Client: The target is a DUF4476 domain-containing protein from Flavobacteriaceae, and the binder is a 94-residue minibinder.
Target sequence: MKMKNYFWIIFVLLIITSCQFNKQKEEKYYPFTDLEISAIKKDSENNFEIKDSAAIQEISSFLKKLSSEDLIKGKRLHGAEKLCDIIIKNSTDDDIQIFISSHKKDGITADFLQERQADNFTYFLGRLYDANKFVHLFEKHGLNCDE
Starting binder sequence: MYIDFEELFENDDDDTVLRVLEEYDFDVDEFEEVAAAFIKHSDKIDLKSFLRIISRLFDILTKIYDRDEIDDNIFEVHKRQLQRVYREYIKRVS

Here is the predicted structure of the unmutated complex.
């Protein structure tokens, strides 16, 4: 009887599952690769938008240089002071929301989120630490997070 | 361990779903996956089961937050998402 071959069948299924597991563990969806920014604005009642193509290109270039390793699933930072909420209007995919916060110990951080309309749910993409340069790019183009 | 939460809501009865939600130790990524799967299937879930499942999802989210695994802003975003799902469901069935 060839019933011992079931162990090889189970072993092959484990290998197939492991390959699918590796595919699942492959780099988490990273929305900046195909990013096409149409505007950048503060989330609340702000009438100001960055639409200038040179400004958009500079900010887009910064985002596209980030890797998934730069966005860390950071733990709660106690005593954070919220500086601003930014919306990146994306013409190729769902918009990206960014929470900018200041911490006495950890400095400026940027938390990235995306509401994926296909799932009707908002995902936390990760946190960029040492986000001073990123905030400076917005300020350079008239979007101030102070106040 | 990997759980396909989409398959869970498609193929299993509500008591099995609730047992998984009760027994499994979720991280934030797994919470996001199971919450999205729940939302996708919520229109096929009866009121009694809907209330039990969404209540358990709030408990899971709260536990993740109480363990300092997500920041205040992320917790508020996810909490508002679940509250929206609740309100939309109740409006539909009332």
């Amino acid at each position: 009887m060839k019933m011992k071959n079931y162990f090889w069948i189970i072993f092959v299924l484990l290998i197939i599952t492991s390959c699918q597991f590796n595919k699942q563990k492959e780099e988490k969806y990273y929305p900046f690769t195909d990013l096409e920014i149409s505007a950048i604005k503060k989330d609340s009642e702000n009438n100001f938008e960055i639409k200038d193509s040179a400004a958009i290109q500079e900010i887009s270039s910064f985002l596209k240089k980030l890797s998934s390793e730069d966005l860390i699933k950071g733990k709660r930072l106690h005593g954070a002071e919220k500086l601003c909420d930014i919306i990146i209007k994306n013409s190729t995919d769902d918009d990206i929301q960014i929470f900018i916060s200041s911490h006495k110990k950890d400095g400026i951080t940027a938390d990235f989120l995306q509401e994926r309309q296909a799932d009707n749910f908002t995902y936390f993409l990760g946190r960029l630490y040492d986000a001073n340069k990123f905030v400076h790019l917005f300020e350079k183009h008239g979007l101030n997070c102070d106040e | 361990m990997y759980i396909d939460f989409e398959e869970l809501f498609e193929n299993d009865d509500d008591d099995t779903v609730l047992r998984v939600l009760e027994e499994y130790d979720f991280d934030v990524d797994e919470f996001e996956e199971v919450a999205a799967a729940f939302i996708k299937h919520s229109d096929k879930i009866d009121l009694k089961s809907f209330l039990r499942i969404i209540s358990r999802l709030f408990d899971i989210l709260t536990k993740i937050y109480d363990r300092d695994e997500i920041d205040d802003n992320i917790f508020e975003v996810h909490k508002r998402q679940l509250q929206r799902v609740y309100r939309e469901y109740i409006k539909r069935v009332s």
All structures and outcomes here are computed, not measured, so real binding may differ. First candidate: does S42A make the binder bind the target better?

Consultant: No, predicted binding stays about the same. Binder Ser42, on helix 3, has no steady contact with the target, and neither does Ala42. The working design stays as it was.

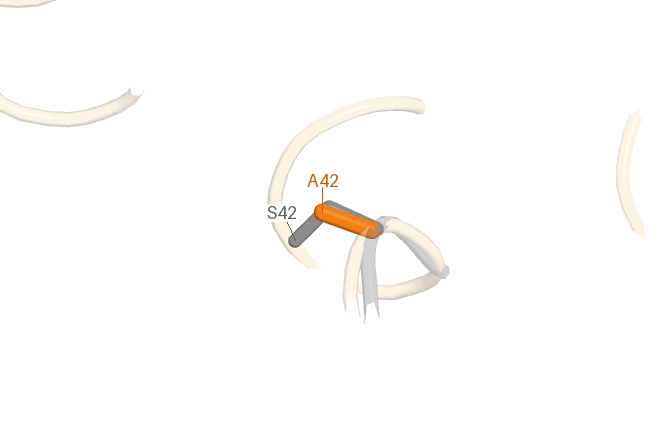
Close-up of S42A, with the old side chain gray, the new one orange and the target blue; no target residue is close enough to be drawn. Here and below, any dashes link polar atoms that lie close in one sampled model; the text counts only contacts that most of the models share.

Client: Suppose someone swapped in I74L + Q81T, both on helix 5. Would that be an upgrade for binding?

Consultant: No, a large downgrade by prediction. Binder Ile74 rests against the target's Leu113 and Phe124, while Leu74 keeps only Phe124. Gln81 touches target Phe121, and Thr81 still does. Leucine matches isoleucine in size but branches differently, so it may fit less well, though the pair can't be separated. Neither substitution is kept.

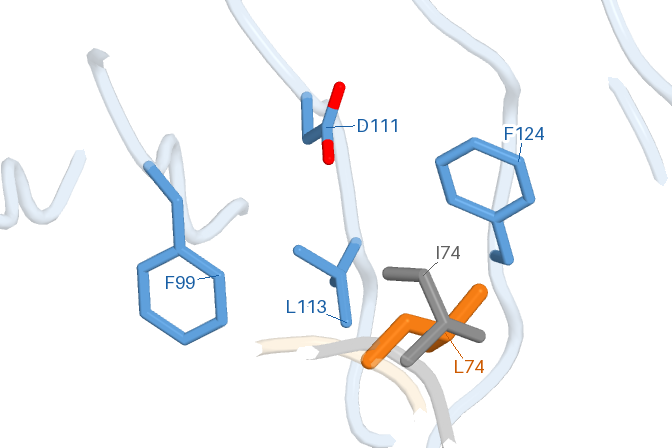
Close-up of I74L, with target residues Phe99, Asp111, Leu113 and Phe124.

Client: Staying on helix 5, does N73F + I74W help or hurt?

Consultant: It hurts, according to the model. Binder Asn73 lies against target Phe99, and Phe73 adds His78. Trp74 keeps Leu113 and Phe124 and gains Arg76, Leu77 and Asp111. Yet the whole pose shifts: binder Tyr65 loses its hydrogen bond to target Arg76, and binder Asp29 trades salt bridges with Lys28 and Lys73 for one with Arg76. Perhaps two large aromatic rings are too bulky here. The working design is unchanged.

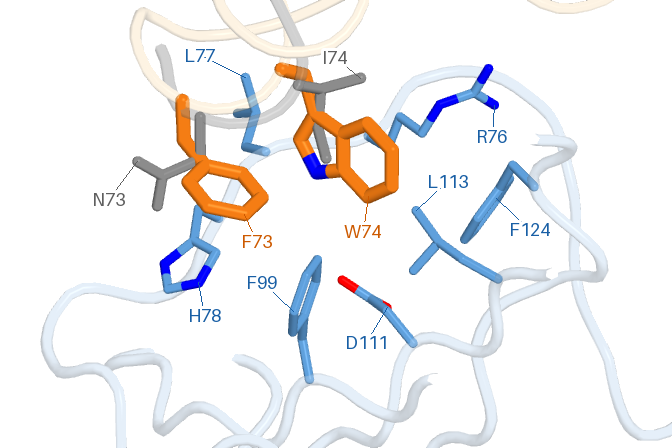
Close-up of N73F + I74W, with target residues Arg76, Leu77, His78, Phe99, Asp111, Leu113 and Phe124.

Client: Is binding impaired by N73S + Q81N?

Consultant: Yes, it is predicted to be impaired. Ser73 still meets target Phe99. Asn81 keeps Phe121 and adds Thr122, including a hydrogen bond to its backbone. Elsewhere, binder Glu88 gains a hydrogen bond to target Asn120, while Asp29 loses Lys28 and Ala36 loses Phe121. This mix of gains and losses doesn't clearly explain the result. Both substitutions are dropped.

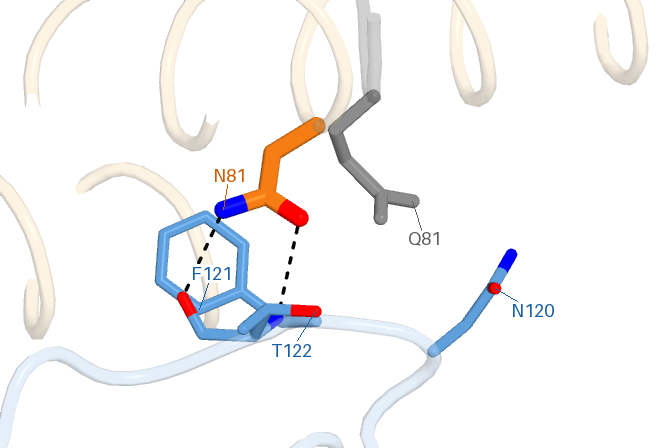
Close-up of Q81N, with target residues Asn120, Phe121 and Thr122.

Client: Could you assess whether D29E + D71E, which lengthens two acidic side chains, gives a better or a worse binder?

Consultant: A worse binder, the predictions say. On helix 3, Asp29 forms salt bridges with target Lys28 and Lys73; Glu29 keeps only Lys73. In a loop, Asp71 pairs with target Arg127 but sits near the like-charged Asp111. Glu71 keeps Arg127 and adds contacts with Leu77. The extra length may suit one or both sites poorly, but the contacts don't say which. The working design stands.

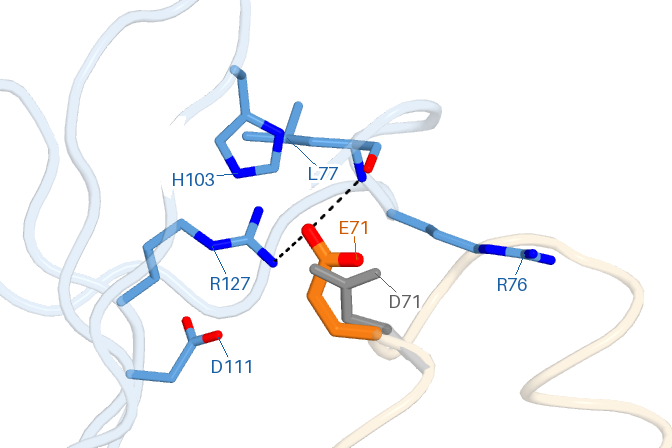
Close-up of D71E, with target residues Arg76, Leu77, His103, Asp111 and Arg127.

Client: Does D72Y + V77A, on helix 5, make the binder bind the target better?

Consultant: No, it is predicted to bind far worse. Asp72 forms a salt bridge with target Arg76, and Val77 nestles against Phe99, Leu113 and Thr122. The model gives no reliable pose for this candidate, so its new contacts can't be read. Tyrosine lacks the negative charge that pairs with Arg76, which may contribute. Neither substitution carries forward.

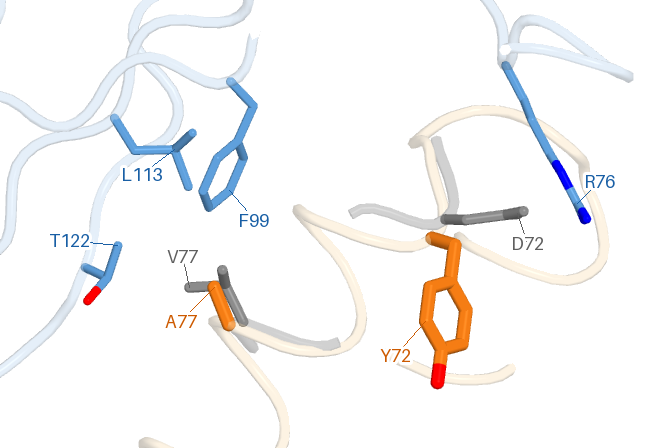
Close-up of D72Y + V77A, with target residues Arg76, Phe99, Leu113 and Thr122.

Client: Suppose someone swapped in E69W, in the loop before helix 5. An upgrade?

Consultant: No, more of a wash in the predictions. Glu69 only grazes target Gly74 and Lys75, and Trp69 does the same. Even a large change of side chain seems to matter little at such a marginal contact. The working design keeps Glu69.

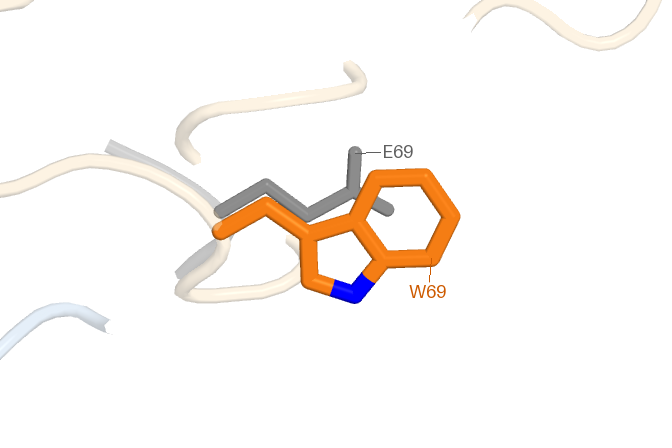
Close-up of E69W; no target residue is close enough to be drawn.

Client: Does D71L help or hurt?

Consultant: It hurts, and the predicted loss is large. Asp71 lies against target Arg76 and pairs with Arg127; Leu71 gives up both and touches Leu77 instead. Binder Ile74 gains Asp111, while Ala36 loses Phe121. A bulky, greasy side chain probably suits these charged surroundings poorly. Asp71 stays.

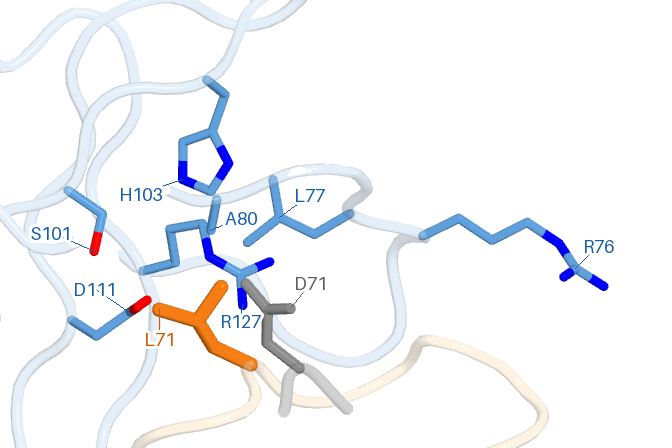
Close-up of D71L, with target residues Arg76, Leu77, Ala80, Ser101, His103, Asp111 and Arg127.

Client: Is binding impaired by Y2I + E32W?

Consultant: Yes, badly impaired by prediction. Tyr2, in the first loop, touches target Gln24; Ile2 has no steady contact. On helix 3, Glu32 meets Phe121 and Tyr123 and hydrogen-bonds to the backbone of Phe124. Trp32 touches Lys73, Phe121 and Phe124 but loses that bond, a likely part of the cost. Asp29 also loses Lys28. Neither substitution is kept.

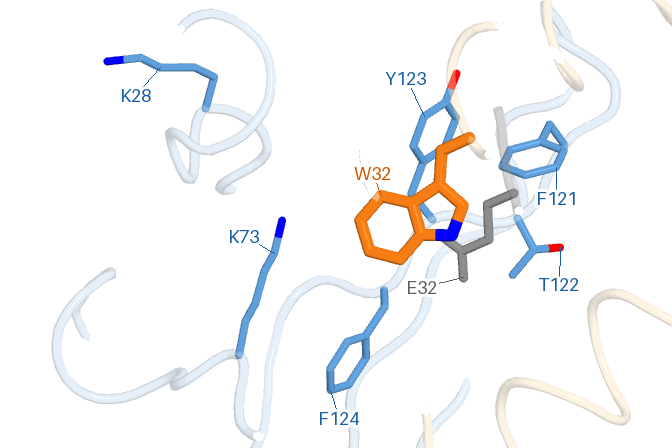
Close-up of E32W, with target residues Lys28, Lys73, Phe121, Thr122, Tyr123 and Phe124.

Client: And V28A + E32L: a better or a worse binder?

Consultant: A much worse one, as modelled. Val28 has no steady target contact, and nor does Ala28. Leu32 keeps Phe121 but loses Tyr123 and the hydrogen bond to Phe124, which a leucine side chain cannot form. The pose also shifts, with binder Asn73 gaining a hydrogen bond to target Ser101 and Asp29 losing Lys28. The working design is unchanged.

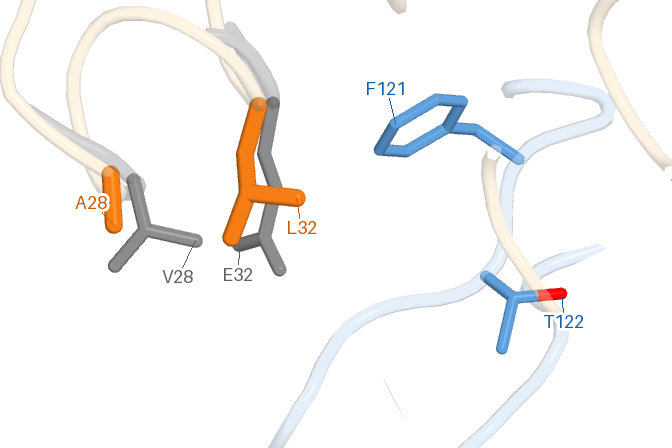
Close-up of V28A + E32L, with target residues Phe121 and Thr122.

Client: Does E32R + N73L make the binder bind the target better?

Consultant: No, predicted binding is far worse. The working design's Glu32 contacts Phe121, Tyr123 and Phe124, and its Asn73 touches Phe99. This candidate has no trustworthy pose, so what replaces them is unknown. Arginine reverses the charge at position 32, possibly a poor match for the target's nearby Lys73. Both substitutions are set aside.

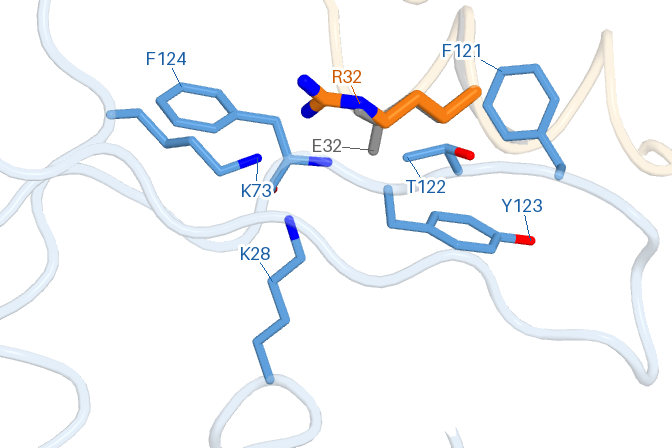
Close-up of E32R, with target residues Lys28, Lys73, Phe121, Thr122, Tyr123 and Phe124.

Client: Suppose someone swapped in V77T alone. Would that be an upgrade?

Consultant: Yes, a predicted upgrade. Thr77 keeps Val77's contacts with target Leu113 and Thr122 but leaves Phe99. Asp29 loses Lys28 and Ala36 loses Phe121, so the contact count doesn't explain the gain. Threonine is similar in size to valine but more polar, which may suit a site beside Thr122. The working design now carries V77T.

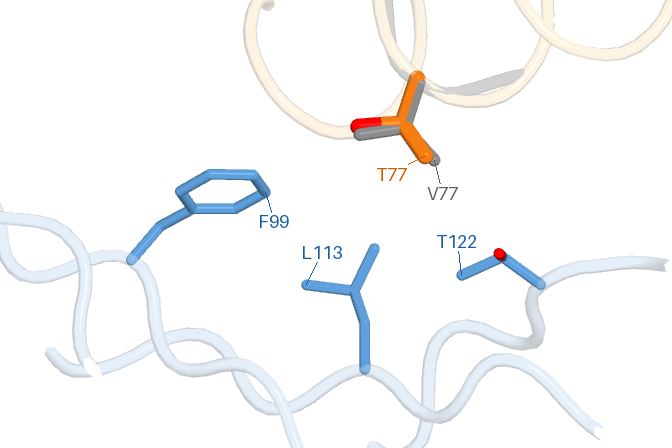
Close-up of V77T, with target residues Phe99, Leu113 and Thr122.

Client: Does D68E, in the loop before helix 5, help or hurt?

Consultant: It hurts, the model predicts. Asp68 has a salt bridge and a backbone-to-backbone hydrogen bond with target Arg76, plus a hydrogen bond to His78. Glu68 keeps the hydrogen bonds but loses the salt bridge. Nearby, binder Asp71 and His78 each lose a hydrogen bond to the target's backbone. The charge is the same, so the longer side chain is probably the problem. Asp68 stays.

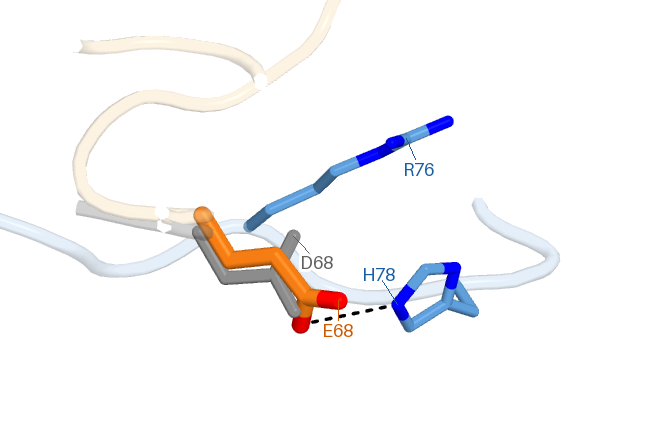
Close-up of D68E, with target residues Arg76 and His78.

Client: Is binding impaired by I74L + R84K, both on helix 5?

Consultant: Yes, severely, by prediction. Leu74 keeps both Leu113 and Phe124. Arg84 hydrogen-bonds to target Asn120, at its side chain and its backbone, whereas Lys84 has no steady contact. Losing those bonds probably matters, though leucine's share can't be excluded. Neither substitution is adopted.

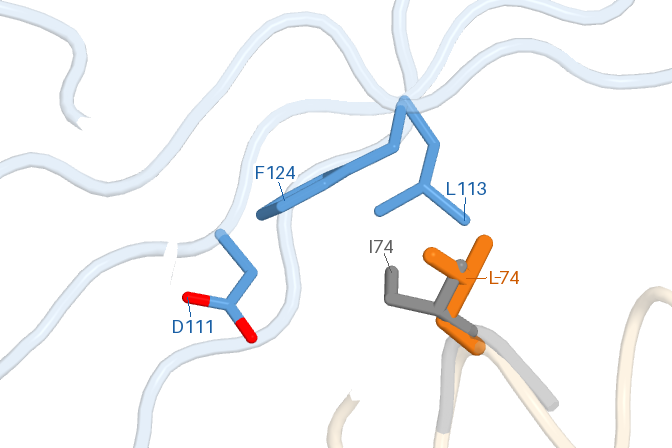
Close-up of I74L, with target residues Asp111, Leu113 and Phe124.

Client: Would I74V + Q81D make this a better or a worse binder?

Consultant: A better binder, by prediction. Val74 keeps Phe124 but loses Leu113. Asp81 keeps Gln81's contact with Phe121 and its hydrogen bonds to Thr122's side chain and backbone, despite sitting near the like-charged Glu115. The pose shifts, and the contacts don't explain the gain or divide the credit. Both substitutions join V77T in the working design.

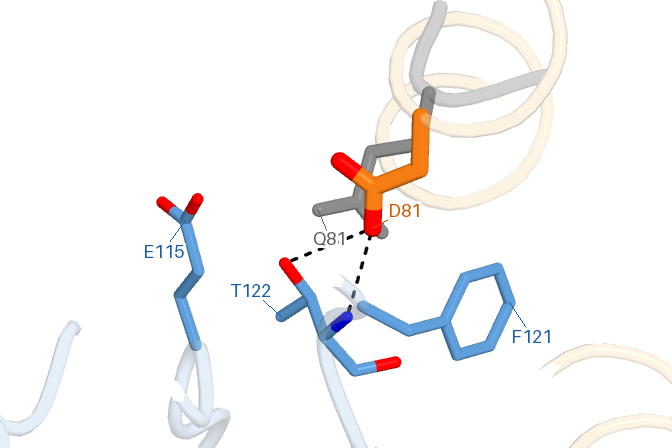
Close-up of Q81D, with target residues Glu115, Phe121 and Thr122.

Client: Does E30S + D71G make the binder bind the target better?

Consultant: Yes, predicted binding goes up. On helix 3, neither Glu30 nor Ser30 has steady target contact. Gly71 gives up Asp71's salt bridge with Arg127 and its hydrogen bond to Leu77's backbone, leaving only slight contacts. Meanwhile, binder Asn73 gains a hydrogen bond to Asp111, and Phe31 loses Phe121. Glycine may help by removing a like charge near Asp111 without adding leucine's bulk, but the pair was tested together. Both are carried forward.

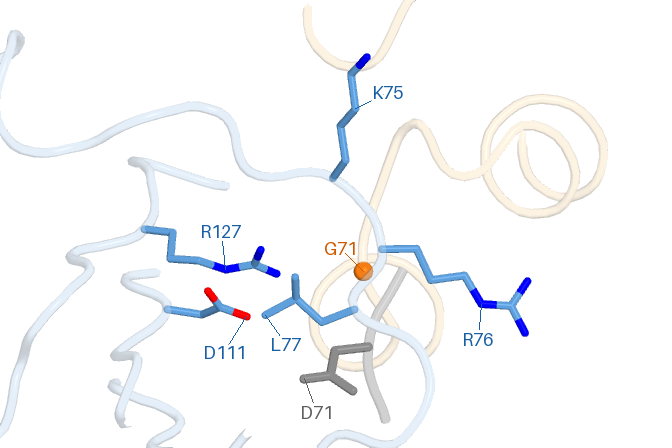
Close-up of D71G, with target residues Lys75, Arg76, Leu77, Asp111 and Arg127.

Client: Suppose someone swapped in D4S + E32F. An upgrade?

Consultant: No, a steep downgrade in the predictions. Position 4, in the first loop, has no steady target contact either way. Phe32 only brushes Phe121, losing Tyr123 and the hydrogen bond to Phe124's backbone; phenylalanine's side chain cannot form one. Elsewhere, Glu88 gains Asn120 and Ile39 loses it. The working design keeps Asp4 and Glu32.

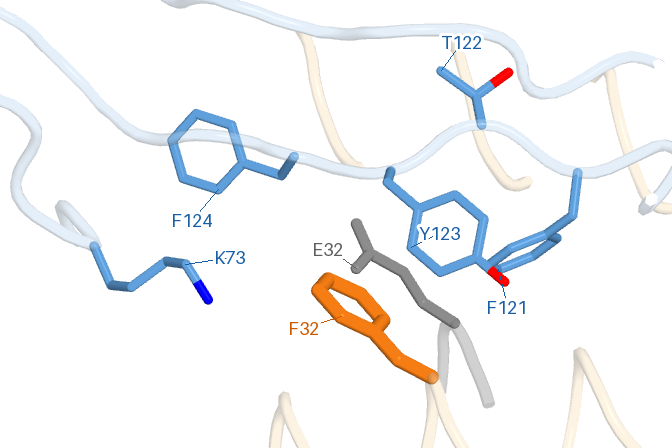
Close-up of E32F, with target residues Lys73, Phe121, Thr122, Tyr123 and Phe124.

Client: Which design finishes best?

Consultant: The one carrying E30S, D71G, I74V, V77T and Q81D, predicted to bind far better than the start.
Final binder sequence: MYIDFEELFENDDDDTVLRVLEEYDFDVDSFEEVAAAFIKHSDKIDLKSFLRIISRLFDILTKIYDRDEIGDNVFETHKRDLQRVYREYIKRVS

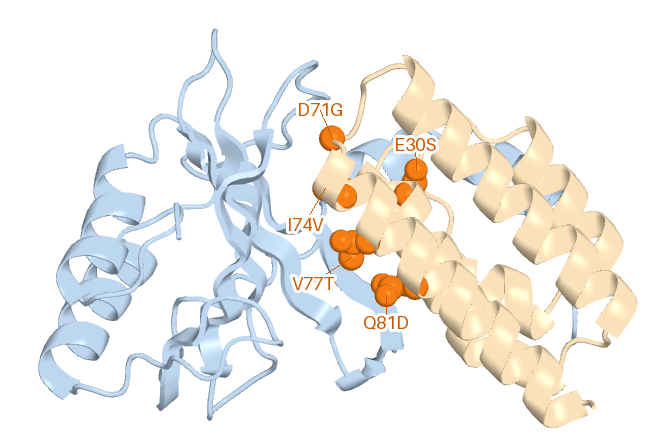
The whole final complex, with the target pale blue, the binder pale orange and the side chains that differ from the start shown as orange spheres.

Client: So what does this target want from a binder?

Consultant: The predictions favor an acidic residue at 32, touching Phe121 and Tyr123 and hydrogen-bonding to Phe124's backbone. Tryptophan, leucine, arginine and phenylalanine there all came with large predicted losses, though always beside a second substitution. Around target Arg76, they favor aspartate at 68, where glutamate alone does worse, and probably at 72.

On helix 5, position 77 favors threonine over valine. Position 74 seems to want a compact branched side chain: valine came with a gain, leucine and tryptophan with losses, all in pairs. Position 81 does well with aspartate reaching Thr122, and Arg84 looks worth keeping for Asn120. Around Phe121, Ala35, Ile39 and His78 supply further contact but were never varied.

At 71, avoid leucine; glycine looks favorable, with its credit shared with E30S. Above all, don't count contacts alone: some candidates gained them and were predicted worse, while others lost them and were predicted better.